The starting design is an 83-residue minibinder of three helices, set against phosphopantetheine adenylyltransferase from Alkalilimnicola ehrlichii. Every structure and binding outcome here is computed, and none is measured.

The target sequence: MAIVAVYPGTFDPLTNGHADLVQRSCRLFDRLIVAVAAYPSPSKRPAFTLDERLALAREVLKDMPGVEVEAFDTLLVDFVRARGATVILRGLRAVSDFEHEFQLASMNRQLIEEVETVFLTPAEQHAYISSSLVREVAALGGDVTRFVPPVVARALARRYSGPNRDGDGDGQGG

The starting binder: SRATPAVFNLVMPKLFELYAAGKTLYELYDGLSAFLEELRVFYLANPGLVQDPGMTEAETKKEINRAIDMFLDVVERPIFQPQ

Modelled complex:
Amino acid sequence: MAIVAVYPGTFDPLTNGHADLVQRSCRLFDRLIVAVAAYPSPSKRPAFTLDERLALAREVLKDMPGVEVEAFDTLLVDFVRARGATVILRGLRAVSDFEHEFQLASMNRQLIEEVETVFLTPAEQHAYISSSLVREVAALGGDVTRFVPPVVARALARRYSGPNRDGDGDGQGG
Amino acid sequence: SRATPAVFNLVMPKLFELYAAGKTLYELYDGLSAFLEELRVFYLANPGLVQDPGMTEAETKKEINRAIDMFLDVVERPIFQPQ
């Protein structure tokens, strides 16, 4: 029986921590779908559009066997059901986030009972990397090359250079 | 604490209700968030319903707020999921 897994996230942007998790897990499944959330969280200011996040993820992950990149604009469990996935893959970086992830996994099990959530911790060299840290460092003009793949580092440099360095892409509106 | 499972057990039926009603993703998020704030008000007025033996009322109210704040973050994740 084919095993299909979904790895959901915003990936704004995809980091070395995300890429490492995919690399370590992609051989465990017949398909691993990196599912990029279409809508921004109300509490966050995005660095990249959905199309940019998809393009970066596809470029970074292009040579990983069995890995696909898709956007989702539904409740996660509806996307999971529509793809016949039986695994939701999540990264677990910090002890303080464990309770939140436990409750999310419990919630998802009630919504789709035949799906299991699997957690991977980061490799030690990636333990401190988050998209939020990367965005913050890049917005302040810092060097992010240690935290993200090269194509992502270049995209961040372009995003935070030029006349509108306020951390959004509305230069024509403003 | 008793607050966390109590909130979970009420949030899940509310989620099913809103989902079955065909709400948009933002309406689902807004409805769950509003319901969680209603639960906060209810349990702060009735802390004995989730009070563990040996805990004070003040400690119980802190746990109620912590549980509600946690679930406000949790309900965001299946829709917008950030990491």

The binder's first helix lays nonpolar side chains on target Met107, Gln110 and Leu111. The second meets target loops around Tyr39 and Leu75. The third runs along target Glu99 to Leu104, and its tail reaches target Thr10. Each trial modifies the baseline, the best design so far, and its replacements carry forward only if it ranks better.

Trial 1 is L25H+F80M. Leu25, in the second helix, rests on target Tyr39, Thr74 and Leu75, while Phe80, in the third, covers target Tyr39 to Pro42. The pair ranks far worse. The model finds no reliable placement for the binder, so there are no new contacts to interpret, and neither replacement can be singled out.

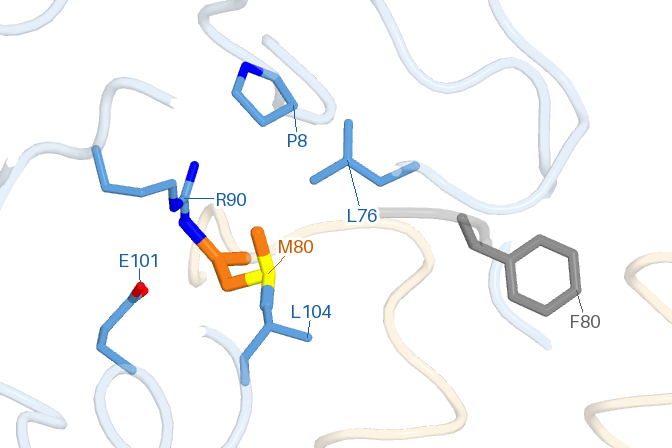
F80M near target Pro8, Leu76 and Leu104, with the old binder overlaid on the new pose, the old side chain gray, the new orange and target residues blue. Throughout, dashed lines are the polar contacts of just the one model drawn; the description keeps to bonds found in a majority of the models.

Trial 2 combines L15I+E76N+P82H. Leu15, in the first helix, touches target Met107 and Leu111; Glu76 hydrogen-bonds to target Ser41 and Ser43; Pro82 leans on target Lys44. The calculation strongly disfavors the result. The binder shifts, and His82 bonds to target Phe11 and His18, but Ile15 and Asn76 only graze the surface. New tail contacts apparently cannot offset the loosened helices.

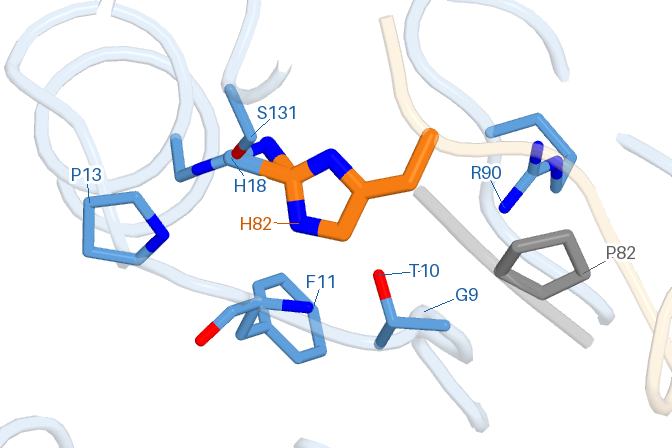
P82H near target Thr10, Phe11 and His18, with the old binder overlaid on the new pose.

Trial 3 is R66N+Q81D. Arg66, in the third helix, forms a salt bridge with target Glu99, and the tail's Gln81 holds target Thr10 through its backbone. By the model, this design is less likely to bind. Asp81 pairs with target Lys44, but Asn66 makes no lasting contact, and the new bridge may not repay the bonds surrendered.

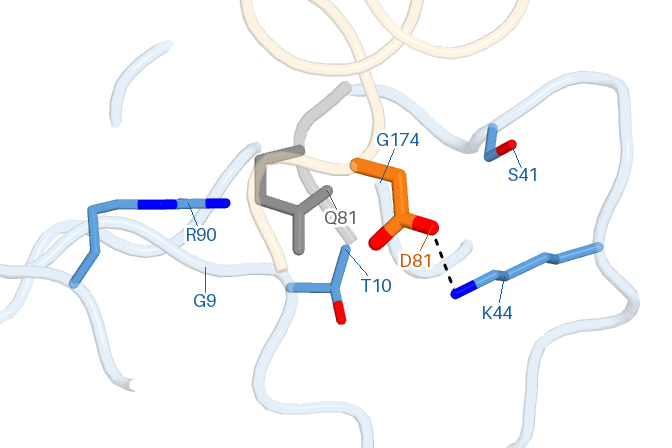
Q81D beside target Thr10, Lys44 and Gly174.

Trial 4 brings F16M+Y19R+Q81N. In the first helix, Phe16 lies on target Gln110 and Leu111, and Tyr19 hydrogen-bonds to target Asp78; Gln81 sits against target Gly9 and Thr10. The set ranks better and becomes the baseline. Met16 keeps the same partners, Arg19 forms a salt bridge with target Asp78, and Asn81 settles on target Pro8 and Phe72. Charge pairing plausibly helps, though its share is not isolated.

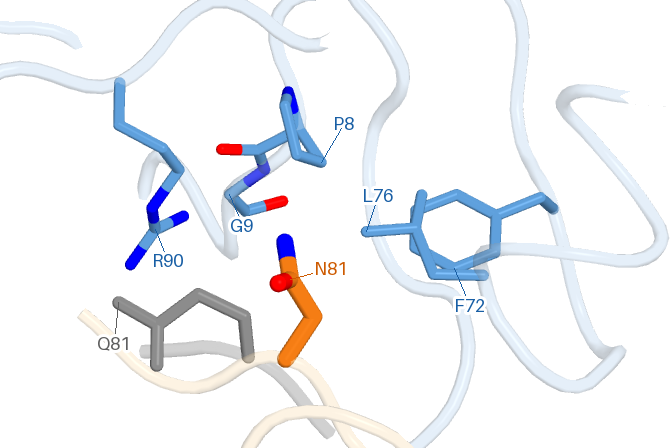
Q81N among target Pro8, Gly9 and Phe72.

Trial 5 makes one replacement, L15Q, where leucine touches target Leu111. It is strongly disfavored by the calculation. No dependable pose emerges, which suggests that a polar amide is ill suited to this nonpolar spot, whether for meeting the target or for holding the binder's helices together.

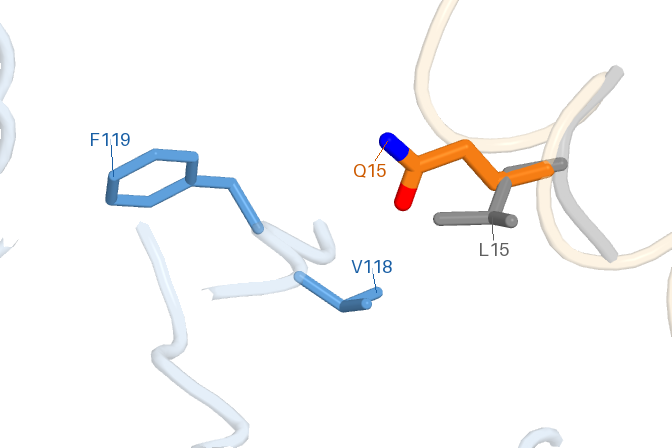
L15Q with target Val118 and Phe119, the old binder overlaid on the new pose.

Trial 6, L28M+Q51R, changes a second-helix residue and a loop residue, neither in regular contact with the target. The ranking is essentially unchanged. Met28 just brushes target Leu75 and Arg51 stays clear, so both seem peripheral here.

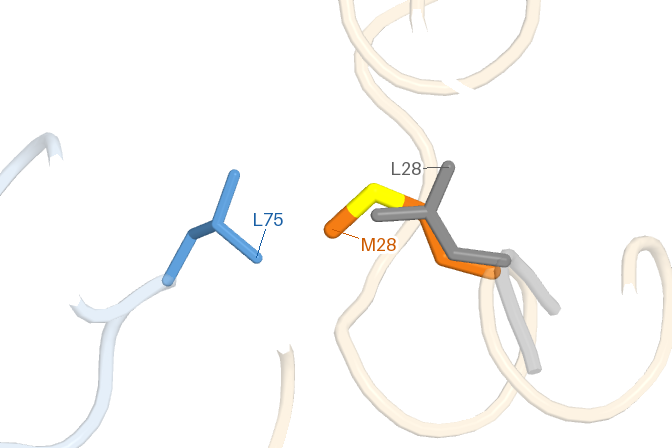
L28M next to target Leu75.

Trial 7 is M12S+P78W. Met12, in the first helix, spans target Met107, Gln110 and Leu111, and Pro78, in the third, touches target Leu104. The calculation favors the pair, and both carry forward. Ser12 hydrogen-bonds to target Gln110, while Trp78 spreads over target Leu75, Leu104, Met107 and Leu111 and bonds to target Asn108. Covering this greasy patch may help, as may removing a proline from a helix.

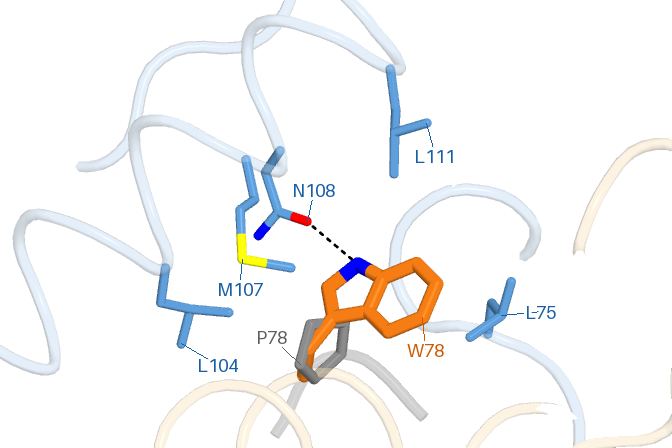
P78W amid target Leu75, Leu104, Met107, Asn108 and Leu111.

Trial 8 tests F71W+W78F+N81Q. Phe71 rests on target Gln103, Trp78 occupies that same patch, and Asn81 meets target Pro8, Thr10 and Phe72. The model finds binding about as likely as before, so the baseline stands. Trp71 stays on target Gln103, Phe78 keeps the patch without the hydrogen bond, and Gln81 bonds to target Arg90. These differences may be minor, or may cancel.

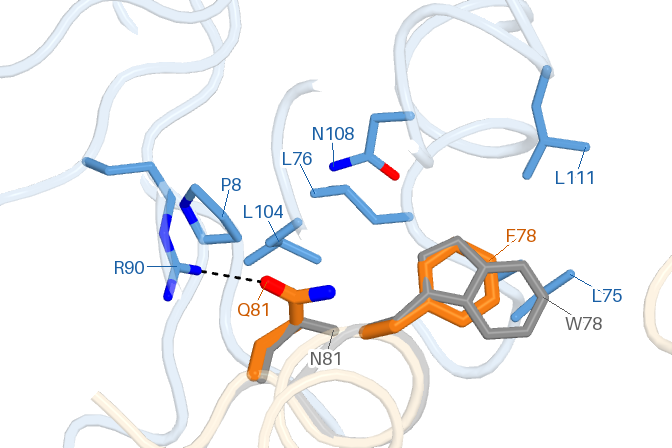
N81Q and W78F with target Pro8, Arg90, Leu104 and Asn108.

Trial 9 is M16T+Y26V+F80I. Met16 touches target Gln110 and Leu111, while the rings of Tyr26 and Phe80 lie along the target loop from Tyr39 to Pro42. This combination ranks far worse. Ile80 still reaches the loop, but Val26 lets go and Thr16 hardly reaches target Leu111. All three newcomers are smaller and branch near the backbone, which probably costs both reach and helix stability.

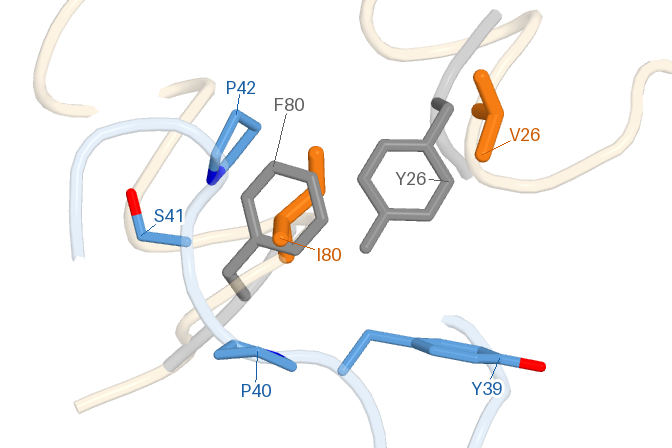
F80I and Y26V along target Tyr39, Pro40, Ser41 and Pro42.

Trial 10 joins S12V+M70F+N81Q. Ser12 bonds to target Gln110, Met70 lies across target Glu99, His100 and Gln103, and Asn81 sits by target Pro8 and Phe72. The design probably ranks worse, though the call is uncertain. Phe70 keeps its partners and Gln81 adds target Leu76, but Val12 cannot make the side-chain hydrogen bond, and binder Arg66 loses its salt bridge. Those losses could account for a decline.

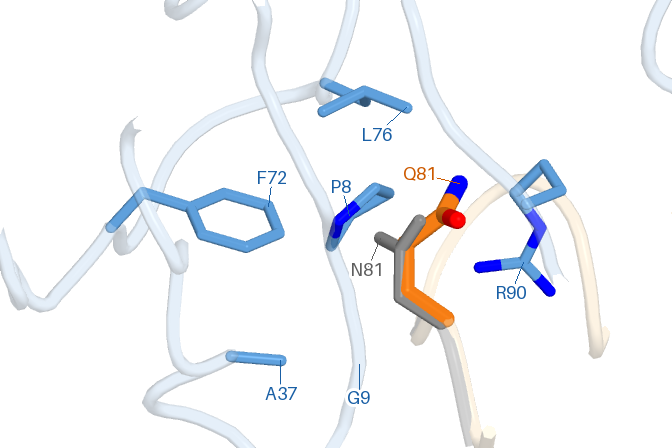
N81Q near target Pro8, Phe72 and Leu76.

Trial 11 puts R66L+V74N in the third helix. Arg66 pairs with target Glu99, and Val74 nestles among target His100, Gln103, Leu104 and Met107. Binding is much less likely, by the model. Leu66 has no stable partner, and Asn74 retains only target His100. The likely trouble is mismatched chemistry: a nonpolar group where a charge was paired, and an amide facing a largely nonpolar surface.

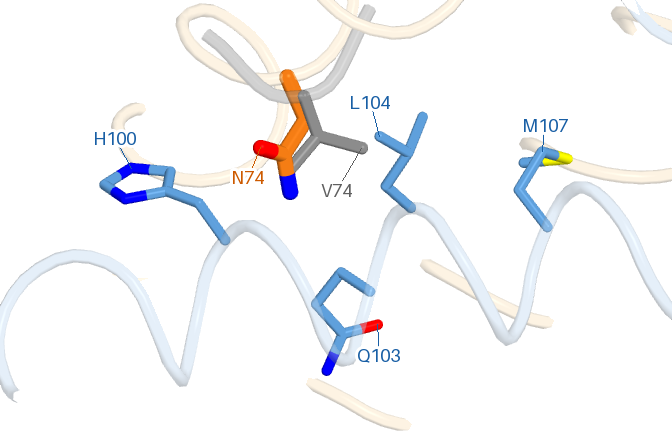
V74N facing target His100, Gln103, Leu104 and Met107.

Trial 12, T4Y+Q83S, alters both ends of the binder. Thr4 skims target Glu99 and Gln103, while Gln83 hydrogen-bonds to target Thr10, Arg90 and Gly91. The pair is disfavored by the calculation. Tyr4 finds no hold, and Ser83 bonds instead to target Phe11 and His18. The third helix also loses bonds to target Glu99 and His100, which may contribute.

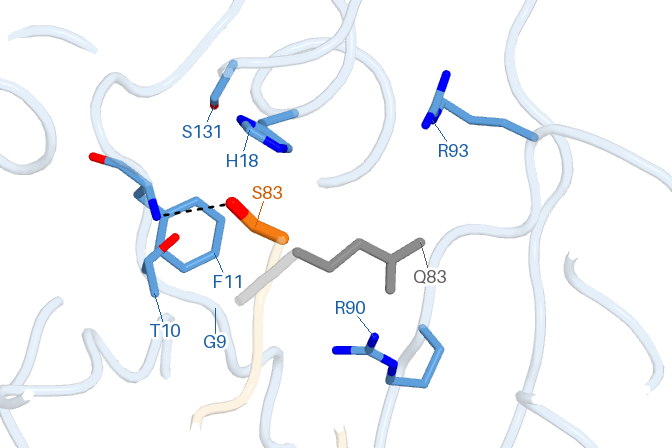
Q83S near target Phe11, His18 and Arg90.

Trial 13 is S12M alone, exchanging the serine that bonds to target Gln110 for the original methionine. It ranks better and gives a new baseline. Met12 again covers target Met107, Gln110 and Leu111, so broad nonpolar contact appears to be worth more here than a hydrogen bond. This also points to P78W as the source of the gain in trial 7.

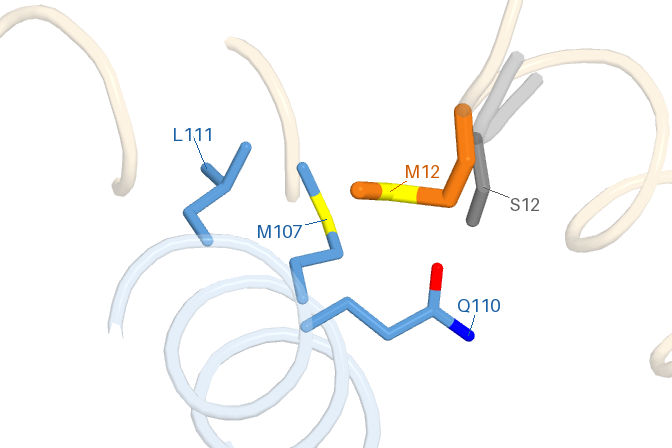
S12M against target Met107, Gln110 and Leu111.

Trial 14 pairs L15F+Q83S. Leu15 touches target Leu111, and Gln83 bonds to target Thr10, Arg90 and Gly91. The model rates this design less likely to bind. Phe15 adds target Leu75 and Ser83 bonds to target Thr10 and Phe11, but binder Trp78 and Met16 each give up some contact. The larger ring may crowd its neighbors, although the tail replacement could equally be responsible.

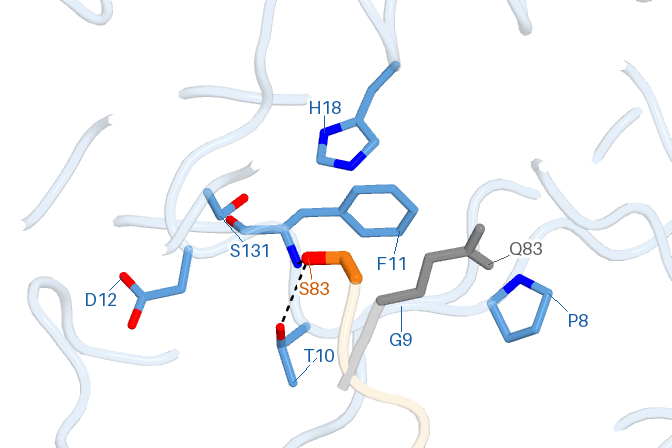
Q83S beside target Gly9, Thr10 and Phe11.

Trial 15 is I79F+N81Y. Ile79, in the third helix, grazes target Leu75, and Asn81 rests on target Pro8 and Phe72. The result ranks worse. Phe79 now sits on target Leu75, and Tyr81 extends to target Arg90, Leu104 and Asn108. Meanwhile binder Arg19 and Leu25 come away from target Leu75, so the added bulk may be displacing useful contacts.

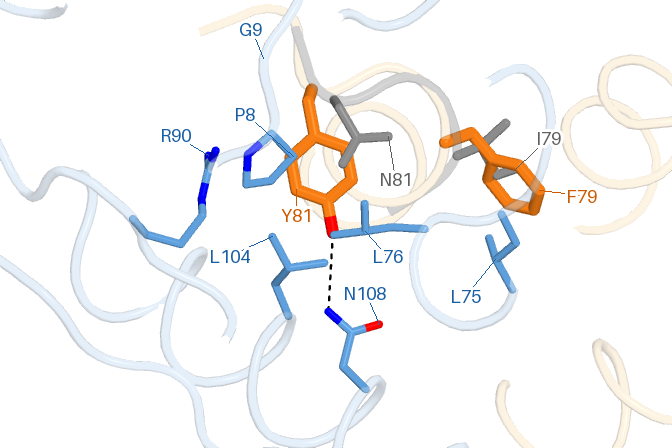
N81Y and I79F with target Leu75, Arg90, Leu104 and Asn108.

Trial 16 is A67V+W78L, both in the third helix. Ala67 has no regular target partner, while Trp78 covers the patch around target Leu104 and bonds to target Asn108. This design is favored by the calculation and becomes the baseline. Val67 stays off the target, Leu78 touches only target Leu104, and binder Phe71 gains target Met107. The contacts do not readily explain the gain, and neither replacement can claim it alone.

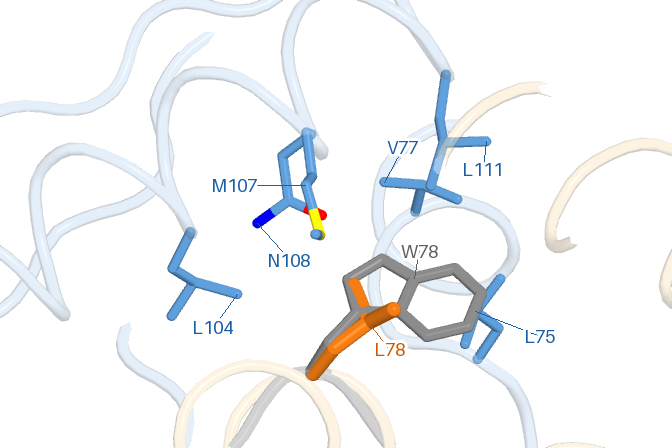
W78L amid target Leu75, Leu104, Met107 and Asn108.

Trial 17 combines Y26F+N81Q+Q83S. Tyr26 touches target Tyr39 and Pro42 and bonds to the backbone of target Pro40; Asn81 meets target Pro8 and Phe72; Gln83 now makes only glancing contacts. The design ranks about level with the baseline, which stays. Phe26 keeps only target Tyr39, while Gln81 bonds to target Arg90 and Ser83 to target Thr10 and Phe11. Gains in the tail may balance the lost hydroxyl.

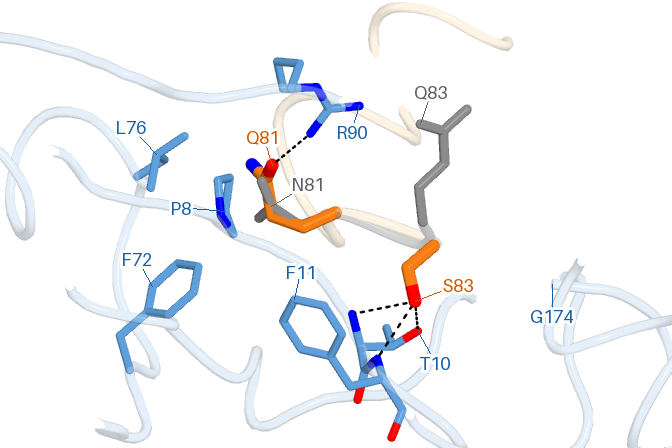
N81Q and Q83S near target Thr10, Phe11, Phe72 and Arg90.

Trial 18 is L25D, at the leucine resting on target Tyr39, Thr74 and Leu75. The calculation shows no clear preference, and leucine is retained. Asp25 touches only target Tyr39, so the other contacts seem dispensable in this baseline. That cautions against blaming trial 1 simply on the loss of Leu25.

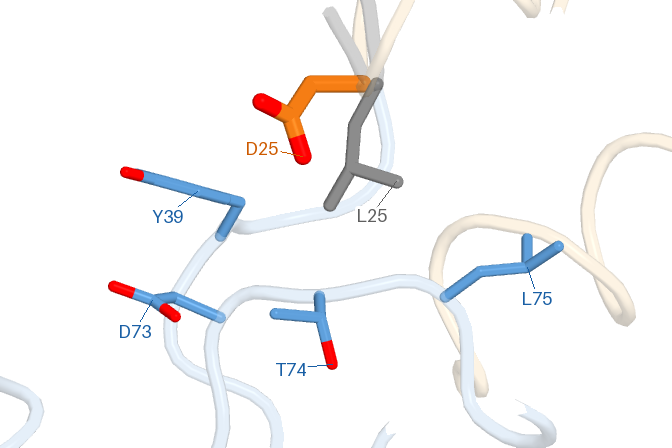
L25D beside target Tyr39, Asp73, Thr74 and Leu75.

The best design overall is the one from trial 16, which differs from the start by F16M+Y19R+A67V+P78L+Q81N. It ranks far better than the starting design, and its interface is predicted with confidence.

Its sequence: SRATPAVFNLVMPKLMELRAAGKTLYELYDGLSAFLEELRVFYLANPGLVQDPGMTEAETKKEINRVIDMFLDVVERLIFNPQ

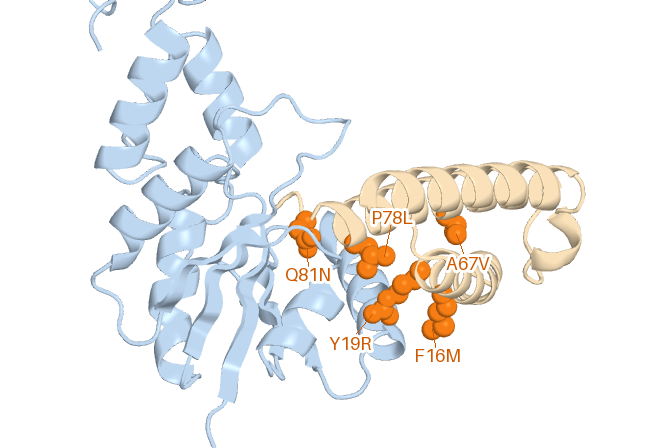
The whole final complex, with the target pale blue, the binder pale orange and side chains that differ from the start as orange spheres.

So what does this target want? The predictions favor a nonpolar face against the target helix from Gln103 to Leu111, supplied by binder Phe8, Met12, Leu15, Met16, Phe71, Val74 and Leu78. Methionine is preferred to serine at position 12, and leucine is the best residue seen at 15. Position 78 accepts an aromatic ring, but leucine suffices alongside Val67.

Around that face, the favored designs match charges: binder Arg19 with target Asp78, Arg66 with target Glu99, and Arg77 with target Asp97 and Glu101. They keep the binder's aromatic Tyr26, Tyr29 and Phe80 on the target loop from Tyr39 to Pro42. They also keep hydrogen bonds from binder Asp73 to target His100, from Glu76 to target Ser41 and Ser43, and from the Asn81 backbone to target Thr10.

The predictions argue against glutamine at binder position 15. Less directly, since these replacements come in combinations, they discourage a polar residue at 74, losing the charge at 66, small branched residues at 16, 26 and 80, and bulky rings at 15, 79 and 81. They tend to favor preserving the established interface over adding contacts at its expense.